# Redesigning a minibinder for a bacterial sensory transduction regulator

The target is a bacterial sensory transduction regulator from Negativicutes, or possibly one domain of it.

Target sequence: MNKKAEAFKLYLEGKEIDSFAVEEVKDDEQGTVVFRSHVLVEGQQLPTLVILDNSVFAMMRVQISPKAQTEENELAVLKLANEQNKKFKPFKLYFDAEGSLILDICMLMPGEEFPMIGDEIYSMFDVLINFLNENYRPIMKEIW

The site spans helices, strands and loops, and mixes aromatic, aliphatic, polar and charged side chains.

The starting minibinder has 64 residues: MRRRRPPSKFERFLRTPEFNAKVIRIAERALREVKLDEASERQVRQLLELAKEGKLYELFFYDA

All structures and binding outcomes here are computational estimates, and none has been measured. Each mutant is made from the best design so far, called the parent. Target residues are labelled as such; all others belong to the binder.

## Leucine in place of Phe13

Q: Does this replacement favour binding or disfavour it?

A: It is predicted to disfavour it, so the starting design remains the parent. Helix 1 loses an aromatic ring, but neither design can be placed reliably on the target, so contacts offer no explanation.

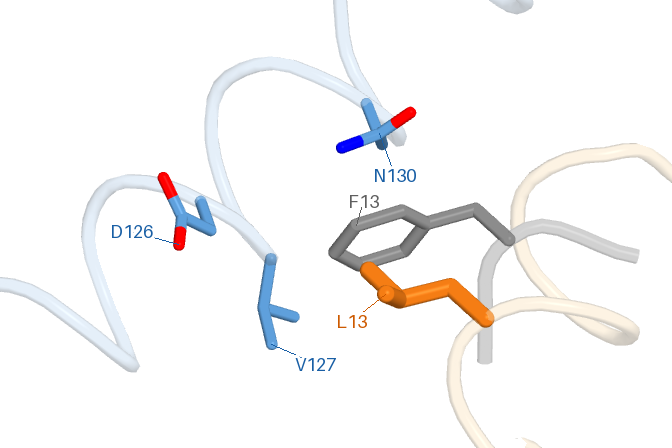
Leucine in place of Phe13 near target Asp126, Val127 and Asn130, with the old side chain gray, the new one orange and target residues blue. Each close-up shows one of several predicted models, with close polar atoms joined by dashes; the description keeps to bonds found in a majority of the models.

## Tyrosine in place of Phe61

Q: Where does this mutant land relative to the parent?

A: Above it in predicted binding, and it becomes the parent. A credible complex now emerges, with loop residue Tyr61 against target Lys87 and Phe88. The added hydroxyl may suit a partly exposed spot while the ring supplies packing.

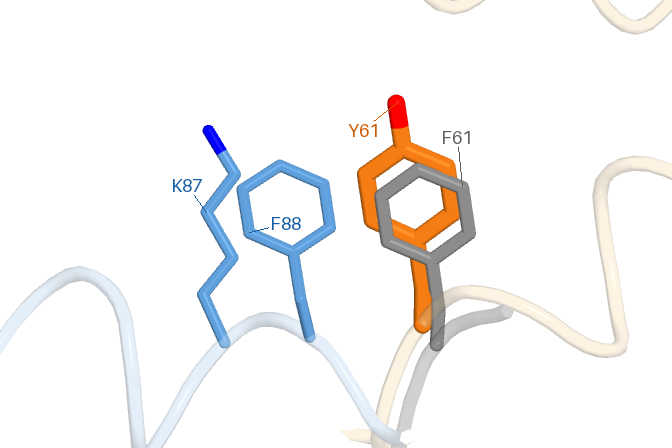
Tyrosine in place of Phe61, with target Lys87 and Phe88.

## Valine in place of Ile26

Q: What happens to binding when the binder carries this replacement?

A: Predicted binding deteriorates, and the parent stays. In helix 2, isoleucine rests against target Met116 and Asp119. Valine, one carbon smaller, keeps only the methionine contact, suggesting that reach matters here.

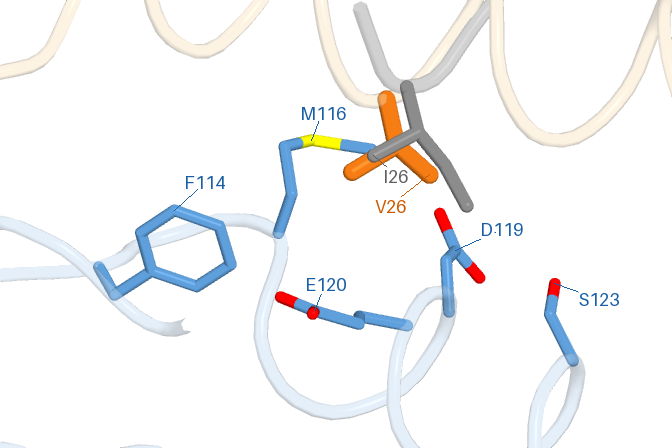
Valine in place of Ile26, with target Met116 and Asp119.

## Tyrosine in place of Ile26, leucine in place of Ala30, tryptophan in place of Tyr61

Q: Do these replacements favour binding or disfavour it?

A: They strongly disfavour it in the prediction and are dropped. In the parent, Ile26 meets target Met116 and Asp119, Ala30 grazes that methionine, and Tyr61 lies against target Lys87 and Phe88. With all three enlarged, no reliable complex emerges. Crowding is plausible, but no single replacement can be blamed.

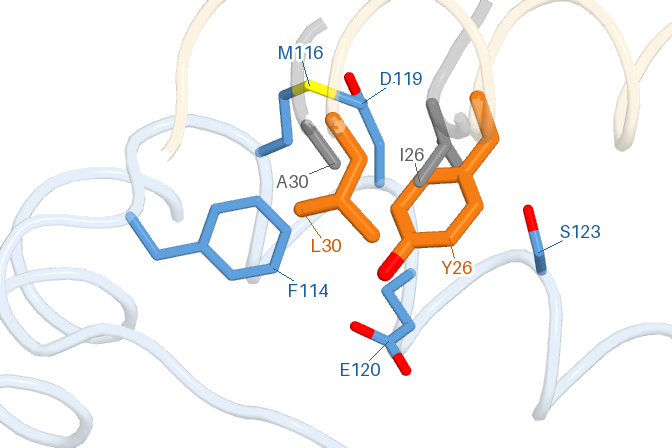
Tyrosine in place of Ile26 and leucine in place of Ala30, with target Met116 and Asp119.

## Valine in place of Leu14, methionine in place of Ile26, phenylalanine in place of Tyr61

Q: Where does this mutant land relative to the parent?

A: Far below it in predicted binding, so the parent stands. The binder's placement becomes uncertain. Leu14 only brushes target Val127 in the parent, whereas Ile26 and Tyr61 pack at the interface. Undoing the earlier gain at position 61 may contribute, though its effect is not isolated here.

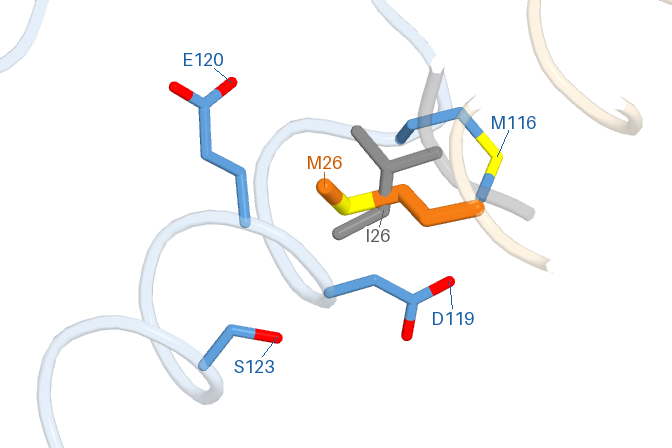
Methionine in place of Ile26, with target Met116 and Asp119.

## Valine in place of Phe10

Q: What happens to binding with this replacement?

A: It is expected to deteriorate sharply, and Phe10 stays. This helix 1 residue nestles among target Phe88, Phe91, Val127, Asn130 and Phe131, while its backbone hydrogen-bonds to target Glu134. The mutant has no dependable docking position, probably because valine cannot fill this largely aromatic pocket.

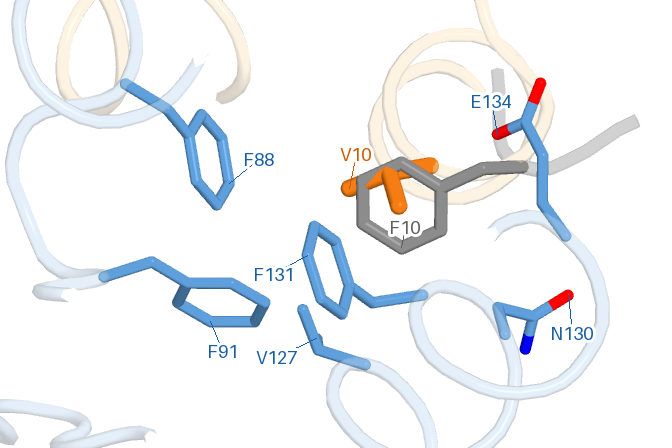
Valine in place of Phe10, with target Phe88, Phe91, Val127 and Phe131.

## Aspartate in place of Phe10

Q: Does this replacement favour binding or disfavour it?

A: It heavily disfavours modelled binding and is discarded. Again no convincing complex forms. Aspartate removes the ring, and burying its charge among the target's phenylalanines would likely be costly.

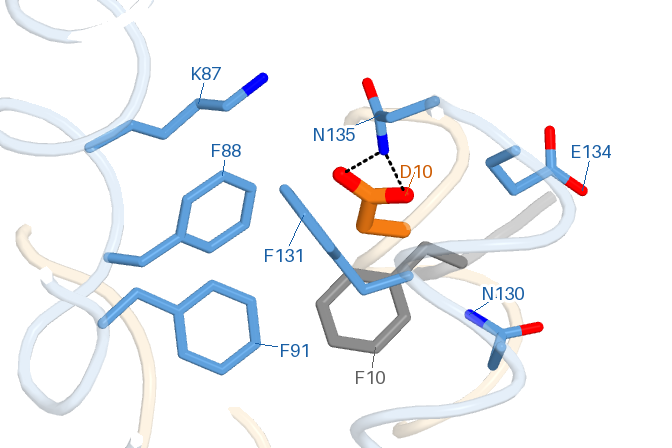
Aspartate in place of Phe10, with target Phe88, Phe91 and Phe131.

## Arginine in place of Lys9, glutamate in place of Leu14, arginine in place of Lys22

Q: Where does this mutant stand against the parent?

A: Far below it computationally, so nothing carries forward. In the parent, Lys9 and Leu14 lightly touch target Glu134 and Val127 respectively, while Lys22 meets target Ser123 and forms a salt bridge with target Asp126. The mutant cannot be positioned reliably. Both arginines preserve charge, making the new acid a suspect, though their shape could also matter.

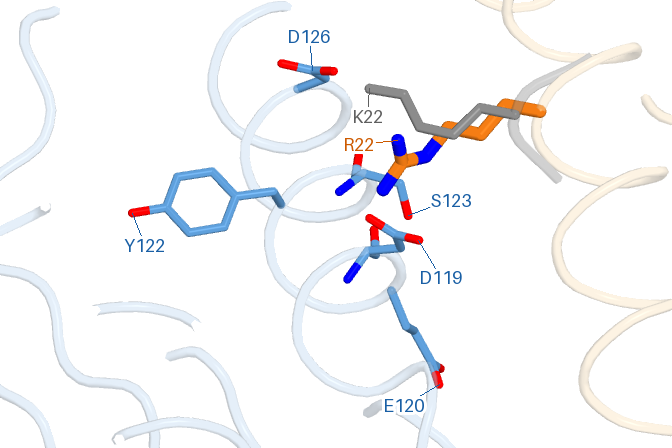
Arginine in place of Lys22, overlaid on the parent's pose, with target Ser123 and Asp126.

## Tyrosine in place of Leu36

Q: What happens to binding when the binder carries this replacement?

A: Predicted binding improves, giving a new parent. The contacts do not explain why. Leucine in this loop rests on target Pro110, tyrosine finds no lasting partner, and Val34 loses its contact with target Met116.

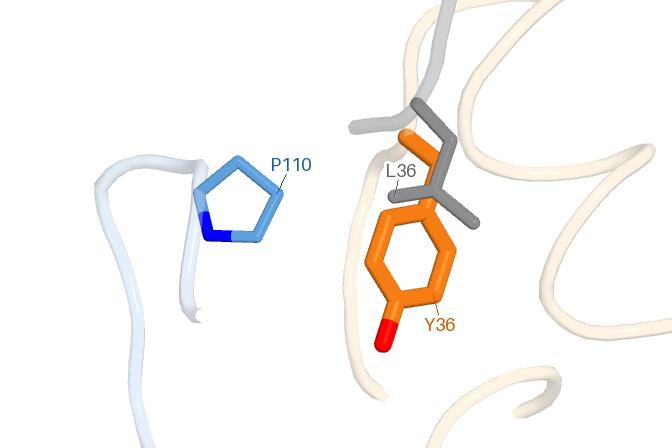
Tyrosine in place of Leu36, with target Pro110.

## Glycine in place of Arg5

Q: Does this replacement favour binding or disfavour it?

A: Neither, it seems from the prediction, and Arg5 stays. This loop position makes no persistent contact with the target as either residue, which fits the lack of effect.

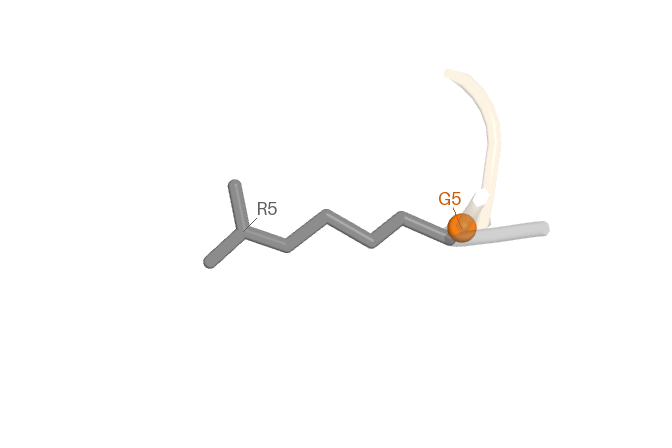
Glycine in place of Arg5, with no target residue near enough to draw.

## Serine in place of Asn20, glycine in place of Ser40, arginine in place of Gln46

Q: Where does this mutant land relative to the parent?

A: Below it in predicted binding, and it is set aside. Positions 20 and 46 have no steady target partner before or after, while position 40 loses a glancing contact with target Pro110. Glycine might also loosen helix 3, but the three effects cannot be separated.

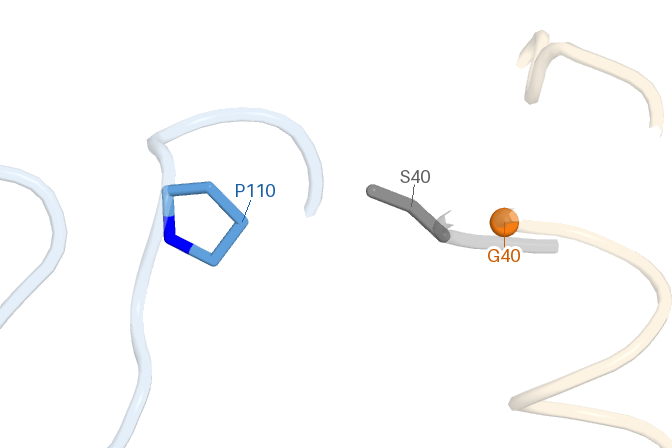
Glycine in place of Ser40, with target Pro110.

## Asparagine in place of Phe10, leucine in place of Phe19, histidine in place of Glu58

Q: What happens to binding with these replacements?

A: Computed binding deteriorates greatly, so the parent is kept. No trustworthy complex remains. In the parent, Phe10 fills the aromatic pocket, Phe19 leans on target Val127, and Glu58 skims target Lys89. Losing the Phe10 ring could be enough, judging by the valine and aspartate mutants.

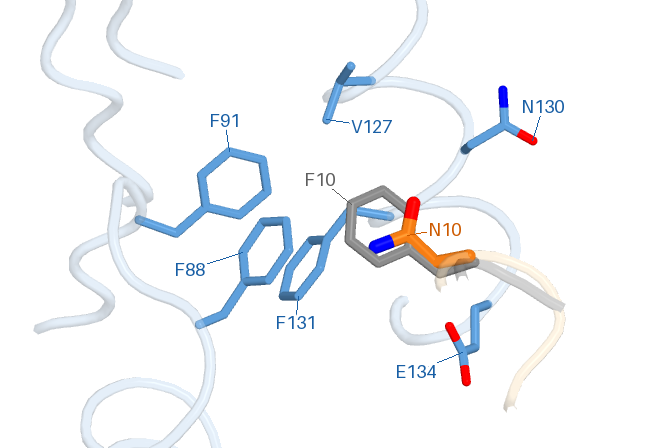
Asparagine in place of Phe10, with target Phe88, Phe91 and Phe131.

## Leucine in place of Met1, leucine in place of Ala30, arginine in place of Glu49

Q: Do these replacements favour binding or disfavour it?

A: They are predicted to favour it strongly, and all three carry forward. Where Ala30 scarcely reaches target Met116 from helix 2, leucine packs against target Pro115 and Met116. Val34 also gains packing with target Glu113, and Ser40 with target Pro110.

Positions 1 and 49 stay off the interface, so better nonpolar coverage by Leu30 is a likely, though unisolated, explanation. The same leucine appeared in an earlier losing trio, a reminder that a combination says little about each member.

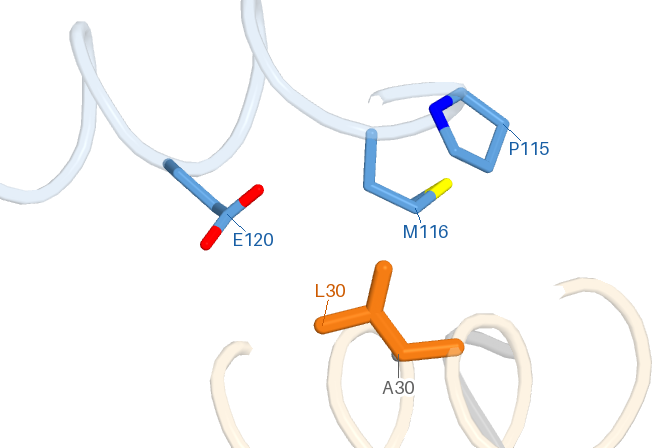
Leucine in place of Ala30, with target Pro115, Met116 and Glu120.

## Serine in place of Asn20, leucine in place of Gln43, isoleucine in place of Leu47

Q: Where does this mutant stand against the parent?

A: Above it in modelled binding, and it becomes the parent. In helix 3, Gln43 has no stable partner, but leucine reaches target Leu108 and Pro110, plausibly extending the hydrophobic interface. Positions 20 and 47 remain without steady contacts, though they may act indirectly. Elsewhere, Lys22 picks up packing with target Ser123, Tyr36 meets target Gly111, and the Glu58 backbone hydrogen-bonds to target Lys89.

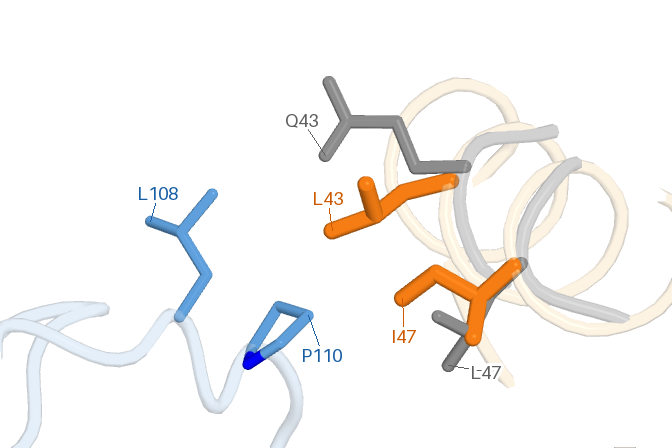
Leucine in place of Gln43 and isoleucine in place of Leu47, with target Leu108 and Pro110.

## Valine in place of Phe13, alanine in place of Lys22, glutamate in place of Leu30

Q: What happens to binding when the binder carries these replacements?

A: It is predicted to deteriorate severely, and the parent stays. The mutant lacks a credible bound arrangement. It gives up a ring lying across target Asp126, Val127 and Asn130, removes the salt bridge to that aspartate, and puts charge where leucine covered target Pro115 and Met116. Any of these could hurt.

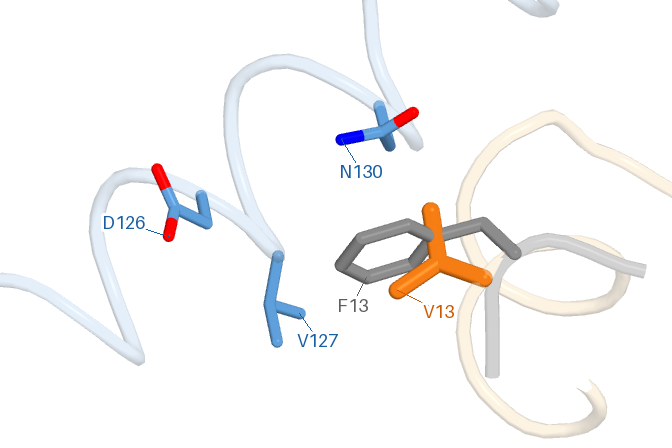
Valine in place of Phe13, overlaid on the parent's pose, with target Asp126, Val127 and Asn130.

## Arginine in place of Lys9, valine in place of Phe13, glutamine in place of Tyr62

Q: Do these replacements favour binding or disfavour it?

A: They greatly disfavour predicted binding and are dropped. Position 9 trades its backbone hydrogen bond to target Glu134 for a faint touch, and Val13 retains only target Asn130. Loop residue Tyr62 spans target Lys86 through Lys89, whereas glutamine keeps just the packing and backbone bond with target Lys87. Phe60 gains target Met124, but Leu43 loses target Pro110. Reduced aromatic coverage may explain the decline.

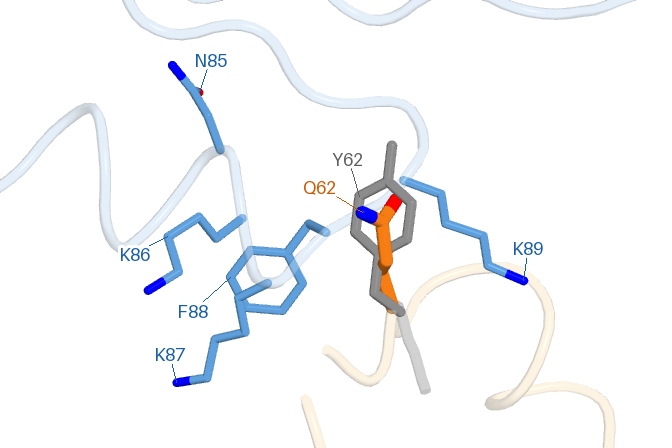
Glutamine in place of Tyr62, with target Lys86, Lys87, Phe88 and Lys89.

## Methionine in place of Leu14, leucine in place of Lys22, valine in place of Leu43

Q: Where does this mutant land relative to the parent?

A: Far below it in expected binding, so it is discarded. Met14 packs more fully against target Val127. However, Leu22 keeps target Ser123 without the salt bridge to target Asp126, and Val43 hardly reaches target Leu108 and loses target Pro110. Together, the losses appear to outweigh the gain.

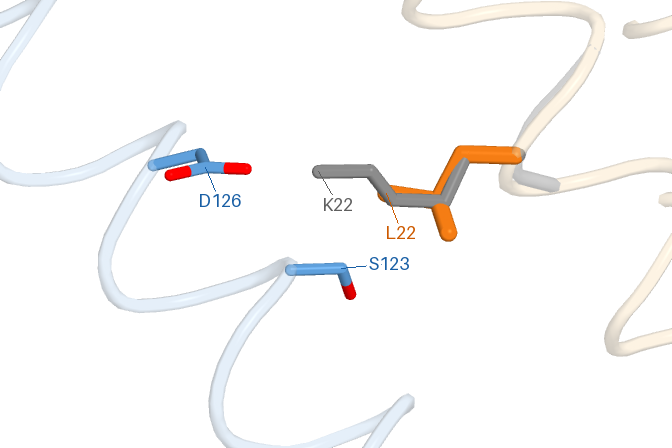
Leucine in place of Lys22, with target Ser123 and Asp126.

## Phenylalanine in place of Arg25, leucine in place of Ile26, arginine in place of Tyr62

Q: What happens to binding with these replacements?

A: Predicted binding falls steeply, and the parent is retained. Position 25 exchanges a salt bridge with target Asp119 for packing on target Met116. Position 26 loses target Glu120, and Lys22 loses target Ser123. Arg62 hydrogen-bonds to the target backbone at Lys86 and keeps the backbone pairing with target Lys87, but packs only against the former. Its positive charge may also suit this lysine-rich stretch poorly.

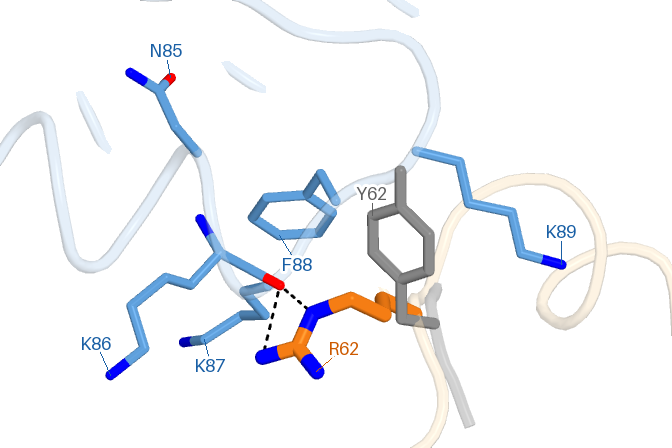
Arginine in place of Tyr62, with target Lys86, Lys87, Phe88 and Lys89.

## What this target wants from a binder

The best design carries Leu1, Ser20, Leu30, Tyr36, Leu43, Ile47, Arg49 and Tyr61. It is predicted to bind far better than the start, with a confidently modelled interface.

Final sequence: LRRRRPPSKFERFLRTPEFSAKVIRIAERLLREVKYDEASERLVRQILRLAKEGKLYELFYYDA

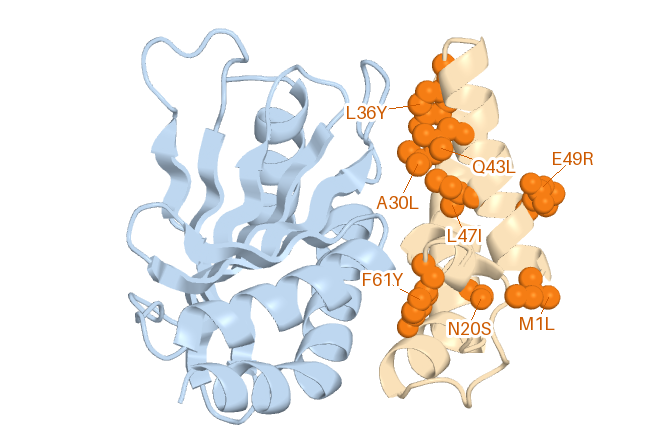
The final complex, with the target pale blue, the binder pale orange and side chains that differ from the start as orange spheres.

The predictions favour an aromatic centre: Phe10 in the target's phenylalanine-rich pocket, with Phe13, Phe19 and Phe60 around target Val127. Tyrosines at 61 and 62 cover the target stretch from Lys86 to Lys89, supported by backbone hydrogen bonds from Glu58, Phe60 and Tyr62.

They also favour aliphatic side chains with enough reach: Ile26 and Leu30 at target Met116, and Leu43 at target Leu108 and Pro110. Positive Lys22 and Arg25 pair with target Asp126 and Asp119 respectively.

Evidence for these preferences is most direct at positions 10, 13, 26 and 61, each changed alone; the rest relies on combinations and modelled contacts. The predictions argue against shrinking the interface rings, shortening the aliphatic contacts, placing acids against nonpolar patches, or giving up the salt bridges.